Student: How does a helical binder grip a surface where aromatic rings lie among charged and polar side chains? It has to cover the rings while replacing the hydrogen bonds their neighbors make with water. That is the problem at this site on a Bacteroidota protein, the Fibrobacter succinogenes major paralogous domain-containing protein.

The target sequence is: MFSPSPRRPALILAIICLLLSQQNVAQALPDTIRDTQGNTYLTRIYSSNLCWMTVNLATNIPGSYGYETSDKISDSFGRLYTWKSALEGCRLLGNGWHLPTNEEWQQLAQPYGGVRDVAADGGKAAYEALIDSGAAAFNAVYGGRYDPHDSTYHRVDAHGFYWTATATDPAQAWFYNLGRNGRIVNRHPDGQKTEALAVRCVKRIDRNH

The starting minibinder, 70 residues long, is: MPNVTEEERKFLRKVFNEMLEEVDQMAALTVKKLNKASGKNKRFYYRVLYDLNLAYSDIQEAKEYFLGKE

Predicted structure:
């Protein structure tokens, strides 16, 4: 019994379309915002109805620092911000954009089991989802930190240190830590507000009433 | 990585994996103590976790330098 035609394009196209439709079910709709300096930032809406930047803030303001003297530079690192400049940098985006709180960071990680000190798996699944190329498409990167007091960079291309808006005392605030090889999302209450860390800004989205 | 014999690779893999396991066990203990702690003791354990995480990352990086990504 011969199959008279190897050409069944309608069925093959229907299967391909179904497969492409299923592959696209989890794809976020891309969106962007711009700062007043012409930088463009990709964003993504997560299950907590928060829209997050998926690239680091790069707005050049007082208390922000670039990587002019580092051999470990990537355009994706953005700039590093003292805690006050981090708050201002997100506020300057307008339209309800702000520096995320400790709670908002935990909400980002929660669908993946949460962060080190609360997750049953010690924060491993959240790390894998949130790092560059992870399933969350959050693309955390390893910008390190900068100390303006002595003009030194630390852990560039080794750790992503991210500010939160949540102060722990007058000198310190919570920050998040995703190391290139650390396999764990950590949070720490003792970020020195005078040091500069990376920033992601967030906005609450009202999708439906 | 430059010329590393199969026996040298086996030894290095074993040593690096043991170091990583020990750091991970210390971090797990630290989390248990953190969850029972209050006040300034909580801050101490969070600092210990920070240092252990940096050590873990550095040991893993050294492993990849000697053995390549596995």
């Amino acid at each position: 019994m011969f199959s008279p035609s190897p050409r069944r394009p309608a069925l093959i196209l229907a299967i391909i379309c179904l497969l492409l439709s299923q592959q696209n079910v989890a794809q976020a709709l891309p969106d962007t915002i711009r700062d007043t300096q012409g930088n463009t930032y990709l964003t993504r809406i997560y299950s907590s109805n928060l829209c997050w930047m998926t690239v680091n803030l790069a707005t050049n303001i007082p208390g922000s620092y670039g990587y002019e003297t580092s051999d470990k530079i990537s355009d994706s690192f953005g700039r590093l911000y003292t805690w006050k400049s981090a708050l201002e940098g997100c506020r300057l985006l307008g339209n309800g954009w702000h520096l995320p709180t400790n709670e908002e960071w935990q909400q980002l990680a929660q669908p993946y089991g949460g962060v080190r000190d609360v997750a049953a798996d010690g924060g491993k699944a959240a790390y894998e989802a949130l790092i560059d190329s992870g399933a969350a498409a959050f693309n955390a990167v390893y910008g390190g930190r900068y100390d303006p007091h002595d003009s030194t960079y630390h852990r560039v291309d080794a750790h992503g240190f991210y500010w939160t808006a949540t102060a722990t005392d007058p000198a310190q605030a919570w920050f998040y830590n995703l190391g290139r090889n650390g396999r764990i999302v950590n949070r720490h209450p003792d970020g020195q507000k005078t040091e500069a860390l990376a920033v992601r800004c967030v906005k609450r989205i009202d999708r439906n009433h | 990585m430059p010329n590393v014999t199969e026996e040298e690779r086996k030894f290095l893999r074993k040593v690096f994996n043991e170091m990583l396991e020990e750091v991970d066990q210390m971090a797990a203990l630290t989390v248990k103590k953190l969850n029972k702690a209050s006040g300034k003791n909580k801050r101490f354990y969070y600092r210990v976790l920070y240092d252990l995480n940096l050590a873990y990352s550095d040991i893993q990086e050294a492993k990849e330098y000697f053995l390549g990504k596995e």

Tutor: Every structure and outcome we discuss comes from computation, with no measured affinity behind it. Each step mutates the current lead, initially the starting design. Positions up to 70 are the binder's, and residues numbered above 100 are the target's.

Student: Take A to V at position 27, N to V at 53 and L to A at 54. A27 grazes R116, N53 hydrogen-bonds to N177 and rests on N186, and L54 lies against R155 and H159. Does the binder hold on differently?

Tutor: Yes, it is predicted to lose much of its hold, with no reliable pose. Valine cannot make that side-chain hydrogen bond and alanine covers less surface, so either may contribute.

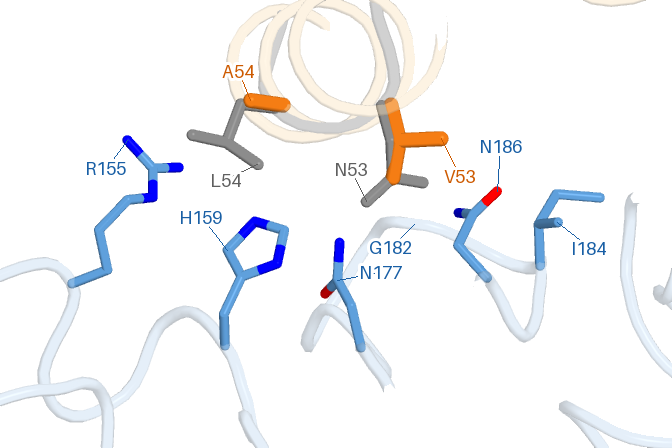
N to V at position 53 and L to A at 54, overlaid on the lead's pose, with old side chains gray, new ones orange and target residues, including R155, H159 and N177, blue. Dashes in these pictures mark polar contacts in a single prediction; some don't hold up in repeat predictions, and the text doesn't count them.

Student: Is L to A at position 54 a downgrade when paired with E to D at 61, where the glutamate just brushes N181?

Tutor: Yes, a large predicted downgrade, without a settled pose. The alanine shared with the previous step suggests that R155 and H159 need more bulk against them.

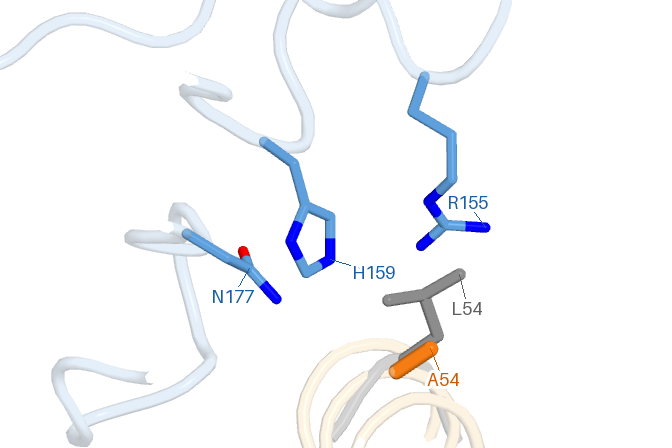
L to A at position 54, overlaid near target R155, H159 and N177.

Student: L34 rests against D117, N35 skims it, and Y50 nestles among F161, F175 and H188. Would L to A at position 34, N to H at 35 and Y to F at 50 disrupt binding?

Tutor: Yes, modelled binding is badly disrupted and the placement uncertain. Phenylalanine keeps the ring, so the missing hydroxyl may matter, but so may either other mutation.

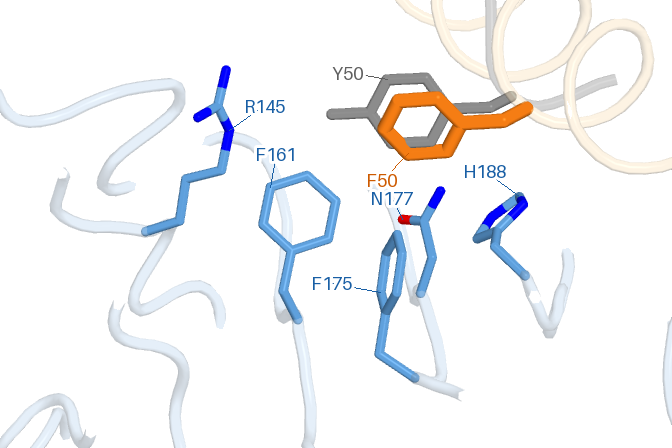
Y to F at position 50, beside target F161, F175 and H188.

Student: Should we anticipate weaker binding from D to W at position 24 and L to N at 34? D24 forms a salt bridge with R183, and L34 meets D117.

Tutor: Yes, much weaker binding is expected, and no clear pose emerges. Losing the charge pair or the leucine's packing could be responsible.

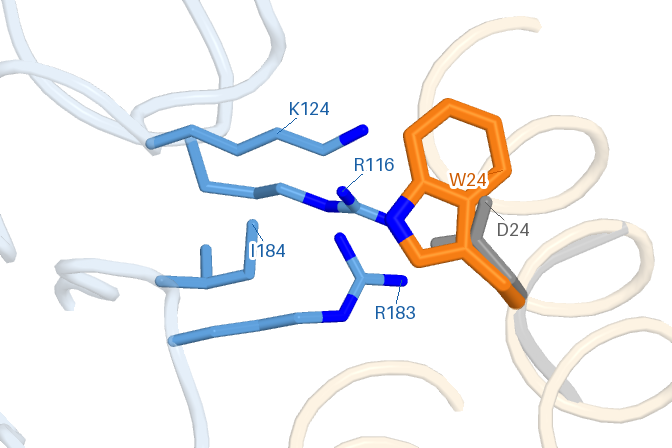
D to W at position 24, overlaid near target R116 and R183.

Student: Imagine L to M at position 34, beside D117, with R to H at 43. R43 pairs with D169 and hydrogen-bonds to T168 and Q172. How would affinity compare?

Tutor: Predicted affinity is lower. The binder sits differently, and neither new residue keeps a steady contact. Histidine, shorter and mostly neutral, is probably a poor partner for D169.

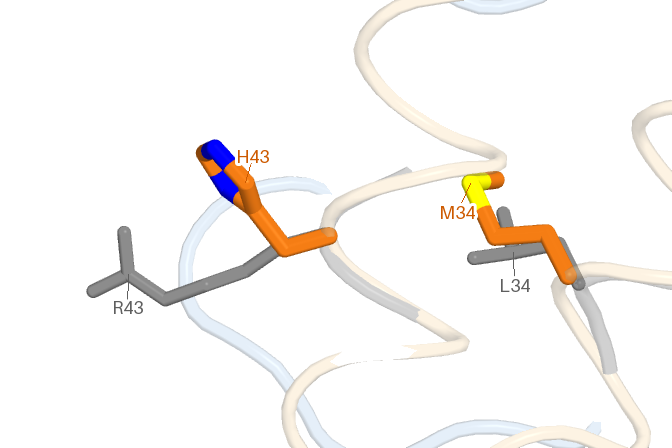
R to H at position 43 and L to M at 34, with the old binder laid onto the new pose.

Student: If we swap R to L at position 43, L to Y at 54 and E to T at 61, does the hold change? The originals touch D169, the R155 and H159 patch, and, faintly, N181, respectively.

Tutor: Yes, the computed hold is far weaker, with no dependable pose. Leucine cannot form the salt bridge, and tyrosine may crowd its patch.

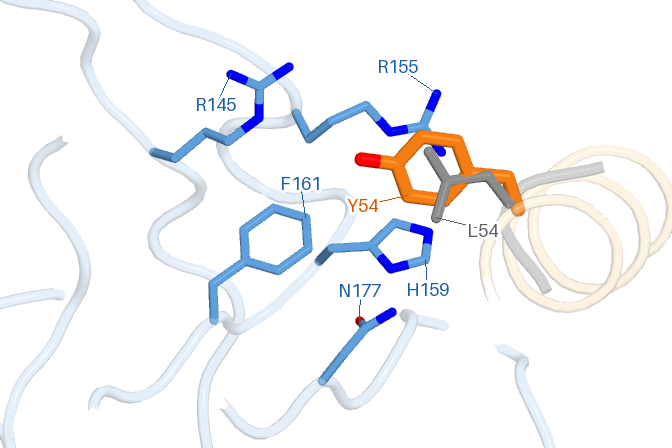
L to Y at position 54, beside target R155, H159 and F161.

Student: Should D to Q at position 24 with Y to L at 50 count as a downgrade? These replace R183's partner and the ring against F161 and F175.

Tutor: Yes, a severe one in the prediction, leaving the pose unresolved. Glutamine lacks the charge, and leucine may fit the aromatic patch less well than a flat ring.

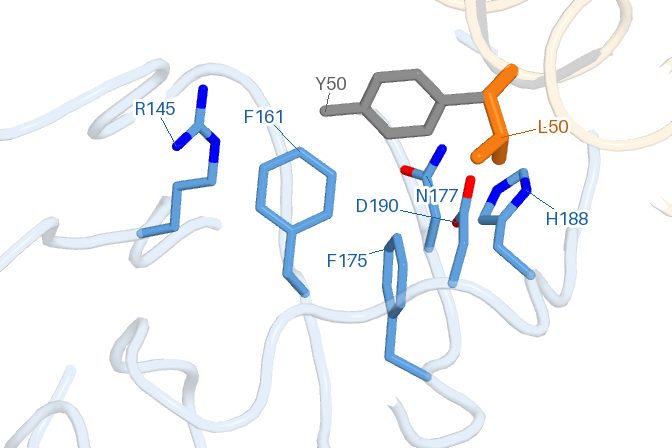
Y to L at position 50, overlaid near target F161, F175 and H188.

Student: Would binding be disrupted by A to I at position 27, at the edge of R116, plus Y to V at 50, in that aromatic patch?

Tutor: Yes, heavily, by prediction, and the binder has no convincing placement. Valine may be too small to span the rings, though the added bulk at 27 could also hurt.

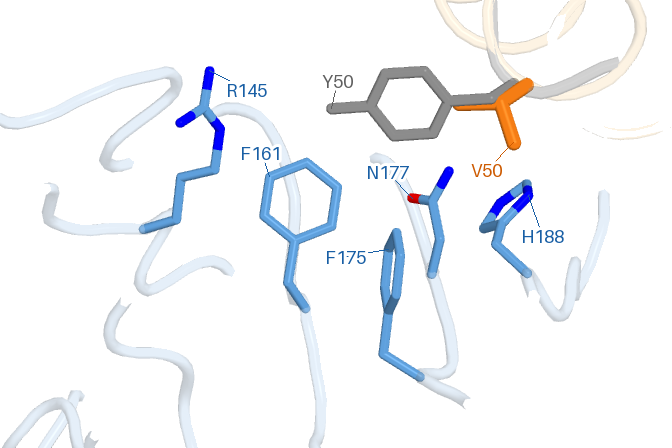
Y to V at position 50, overlaid near target F161, F175 and H188.

Student: L54 covers R155 and H159, S57 hydrogen-bonds to H159, and D58 pairs with R155. Would you anticipate weaker binding from L to D at position 54, S to D at 57 and D to Y at 58?

Tutor: Yes, far weaker binding is expected, with no trustworthy contacts to inspect. Acids near arginine sound attractive, but perhaps cannot repay the loss of both packing and an existing salt bridge.

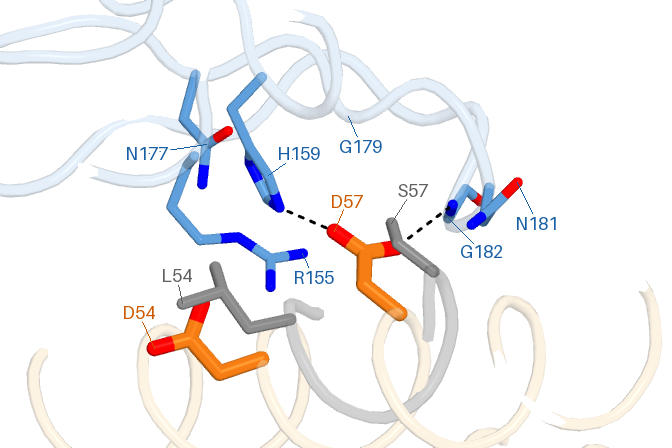
S to D at position 57 and L to D at 54, beside target R155, H159 and N181.

Student: Picture D to S at position 24, L to I at 34 and Y to K at 50, replacing the partners of R183, D117 and the aromatic patch. How does affinity compare?

Tutor: Computed affinity is much lower, and the pose is unclear. Burying lysine's charge among the rings is a plausible cost.

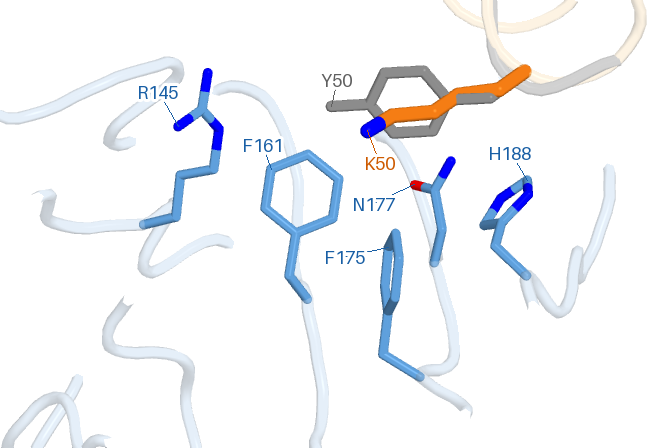
Y to K at position 50, overlaid near target R145, F161 and F175.

Student: Does the grip change with A to V at position 27 and Y to F at 46? A27 grazes R116, while Y46 hydrogen-bonds to D117 and lies against W174 and P189.

Tutor: Yes, the predicted grip weakens sharply, with no firm pose. I suspect the lost hydroxyl bond to D117, although the valine cannot be cleared.

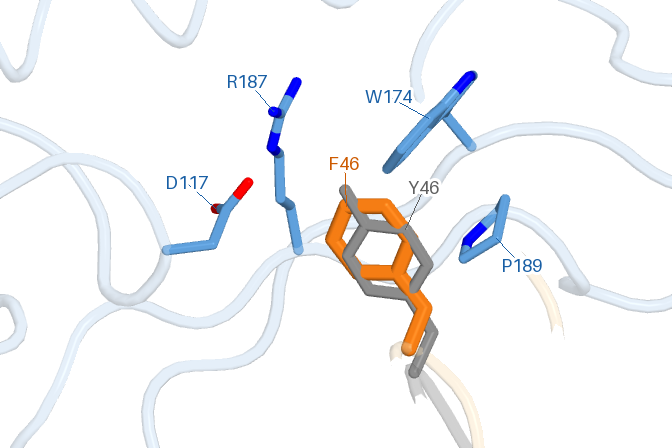
Y to F at position 46, beside target D117, W174 and P189.

Student: Is L to H at position 34 with N to L at 53 a downgrade? The old residues lean on D117 and hydrogen-bond to N177, respectively.

Tutor: Yes, a steep modelled downgrade, lacking a reliable placement. Leucine may leave N177 covered without a polar partner.

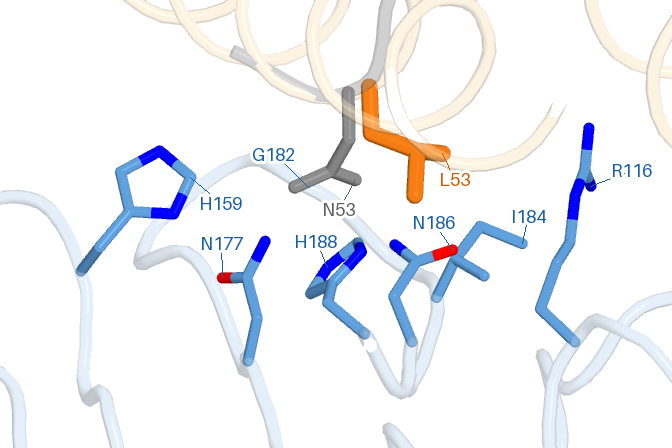
N to L at position 53, overlaid near target N177 and N186.

Student: Would L to I at position 34 and L to F at 49 disrupt binding? L34 meets D117, and L49 only brushes R116 and H188.

Tutor: Yes, predicted binding suffers greatly. There is no secure pose, and those modest original contacts don't explain so large a loss.

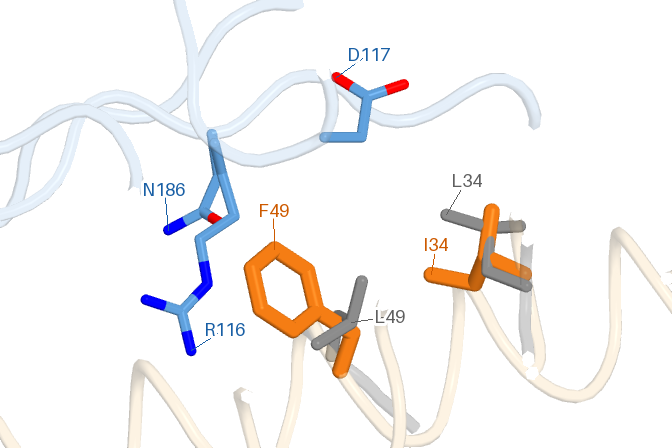
L to F at position 49 and L to I at 34, overlaid near target R116, D117 and N186.

Student: Would one anticipate weaker binding from N to H at position 35 and N to S at 53? N35 skims D117, while N53 bonds to N177 and touches N186.

Tutor: No, better binding is expected, and this becomes the current lead. H35 hydrogen-bonds to the backbone of D117, and S53 keeps the N177 bond with less bulk. The added bond, an easier fit, or both may help.

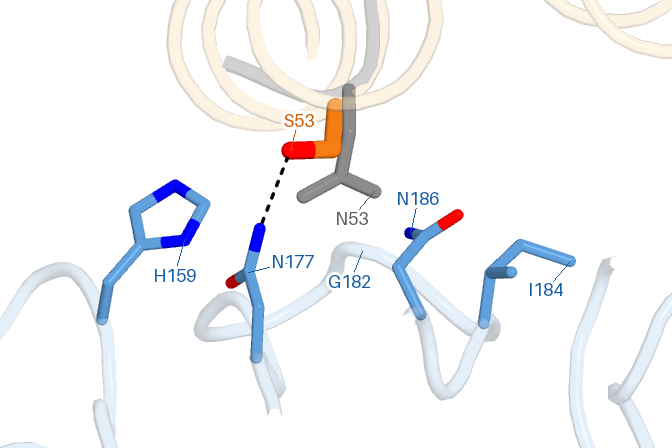
N to S at position 53, beside target H159, N177 and N186.

Student: Imagine that lead with L to I at position 49 and S to A at 53. L49 now grazes N186 and H188, and S53 bonds to N177. How would affinity compare?

Tutor: It is predicted to be far lower, with the pose in doubt. Alanine removes the hydroxyl, so this again suggests that N177 needs a polar partner, though position 49 changes too.

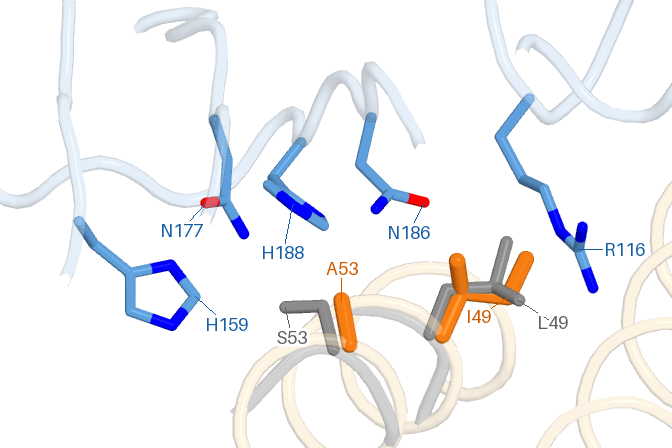
S to A at position 53 and L to I at 49, overlaid near target N177, N186 and H188.

Student: In the current lead, D24 pairs with R116, and S57 hydrogen-bonds to H159 and the R180 backbone. With D to E at position 24 and S to D at 57, does it hold differently?

Tutor: Yes, it is predicted to hold better, and both mutations carry forward. E24 keeps the R116 salt bridge, although V31 loses its contact there. D57 rests against H159 and hydrogen-bonds to N181 and the backbones of R180 and N181, which may anchor that loop. Its earlier poor showing may therefore reflect the mutations accompanying it.

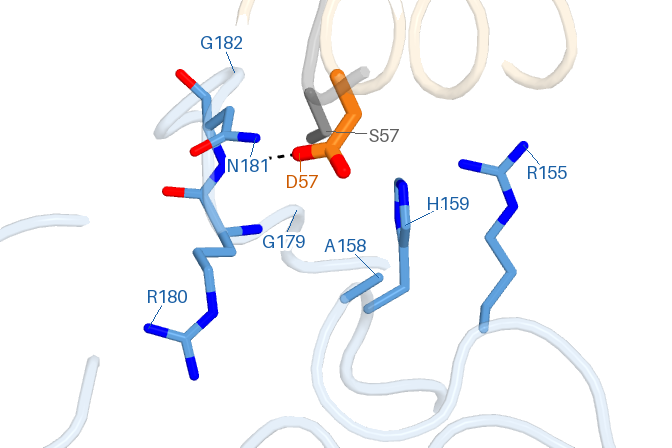
S to D at position 57, beside target H159, R180 and N181.

Student: Is Y to Q at position 46, R to K at 47 and D to E at 57 a downgrade? Y46 bonds to D117 and lies against W174, R187 and P189, R47 now just reaches D190, and D57 engages the N181 loop.

Tutor: Yes, a large computed downgrade, with no credible pose. Glutamine gives up the ring's broad contact, and glutamate may be too long for the loop.

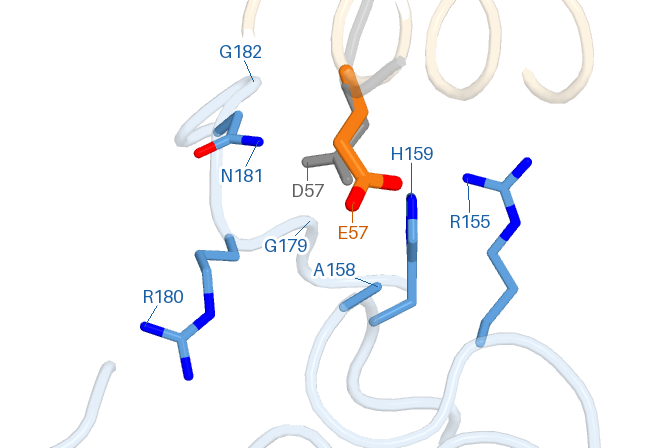
D to E at position 57, overlaid near target H159, R180 and N181.

Student: Would L to E at position 29, R to K at 43 and L to I at 54 disrupt binding? L29 has no lasting target contact, R43 engages D169 and Q172, and L54 covers R155 and H159.

Tutor: No, predicted binding improves, and all three are kept. K43 retains both partners and also lies against P189 and D190, I54 covers the same patch, and E29 makes no steady contact. The lysine's extra packing may help, but no mutation is tested alone.

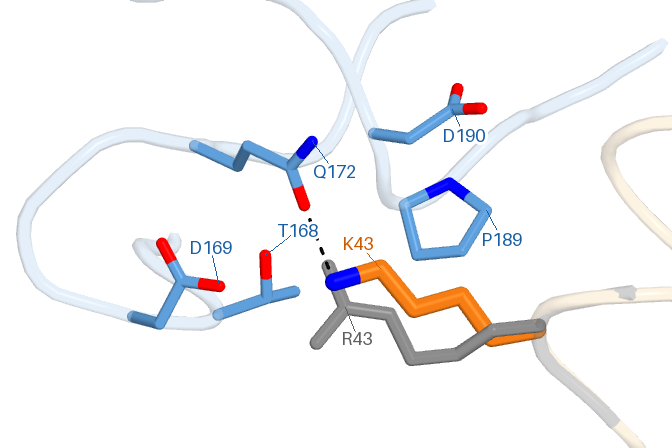
R to K at position 43, beside target D169, Q172, P189 and D190.

Student: Which design is best overall?

Tutor: This one, carrying E24, E29, H35, K43, S53, I54 and D57. It is predicted to bind far better than the start, with a confidently modelled interface.

Its sequence is: MPNVTEEERKFLRKVFNEMLEEVEQMAAETVKKLHKASGKNKKFYYRVLYDLSIAYDDIQEAKEYFLGKE

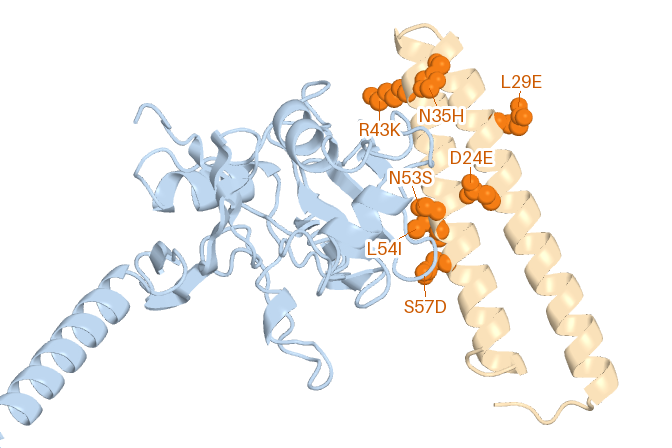
The final complex, with the target pale blue, the binder pale orange and side chains that differ from the start as orange spheres.

Student: So what does this target want from a binder?

Tutor: The predictions favor a second helix carrying two tyrosines: Y46 against W174 and P189 while bonding to D117, and Y50 among F161, F175 and H188. They favor a small hydrogen-bonding residue at 53 for N177, leucine or isoleucine at 54 against R155 and H159, and aspartate at 57 for the N181 loop.

Around that core, charges are matched: K43 with D169, R47 with D190, and D57 and D58 with R155. The first helix adds an acid at 24 for R116, with V31, L34 and H35 meeting D117.

The predictions disfavor variants that replace either tyrosine or L34, make 53 nonpolar, put a tiny, aromatic or acidic residue at 54, or remove the charge at 24 or 43. Since the mutations always come in groups, each of these preferences remains an inference.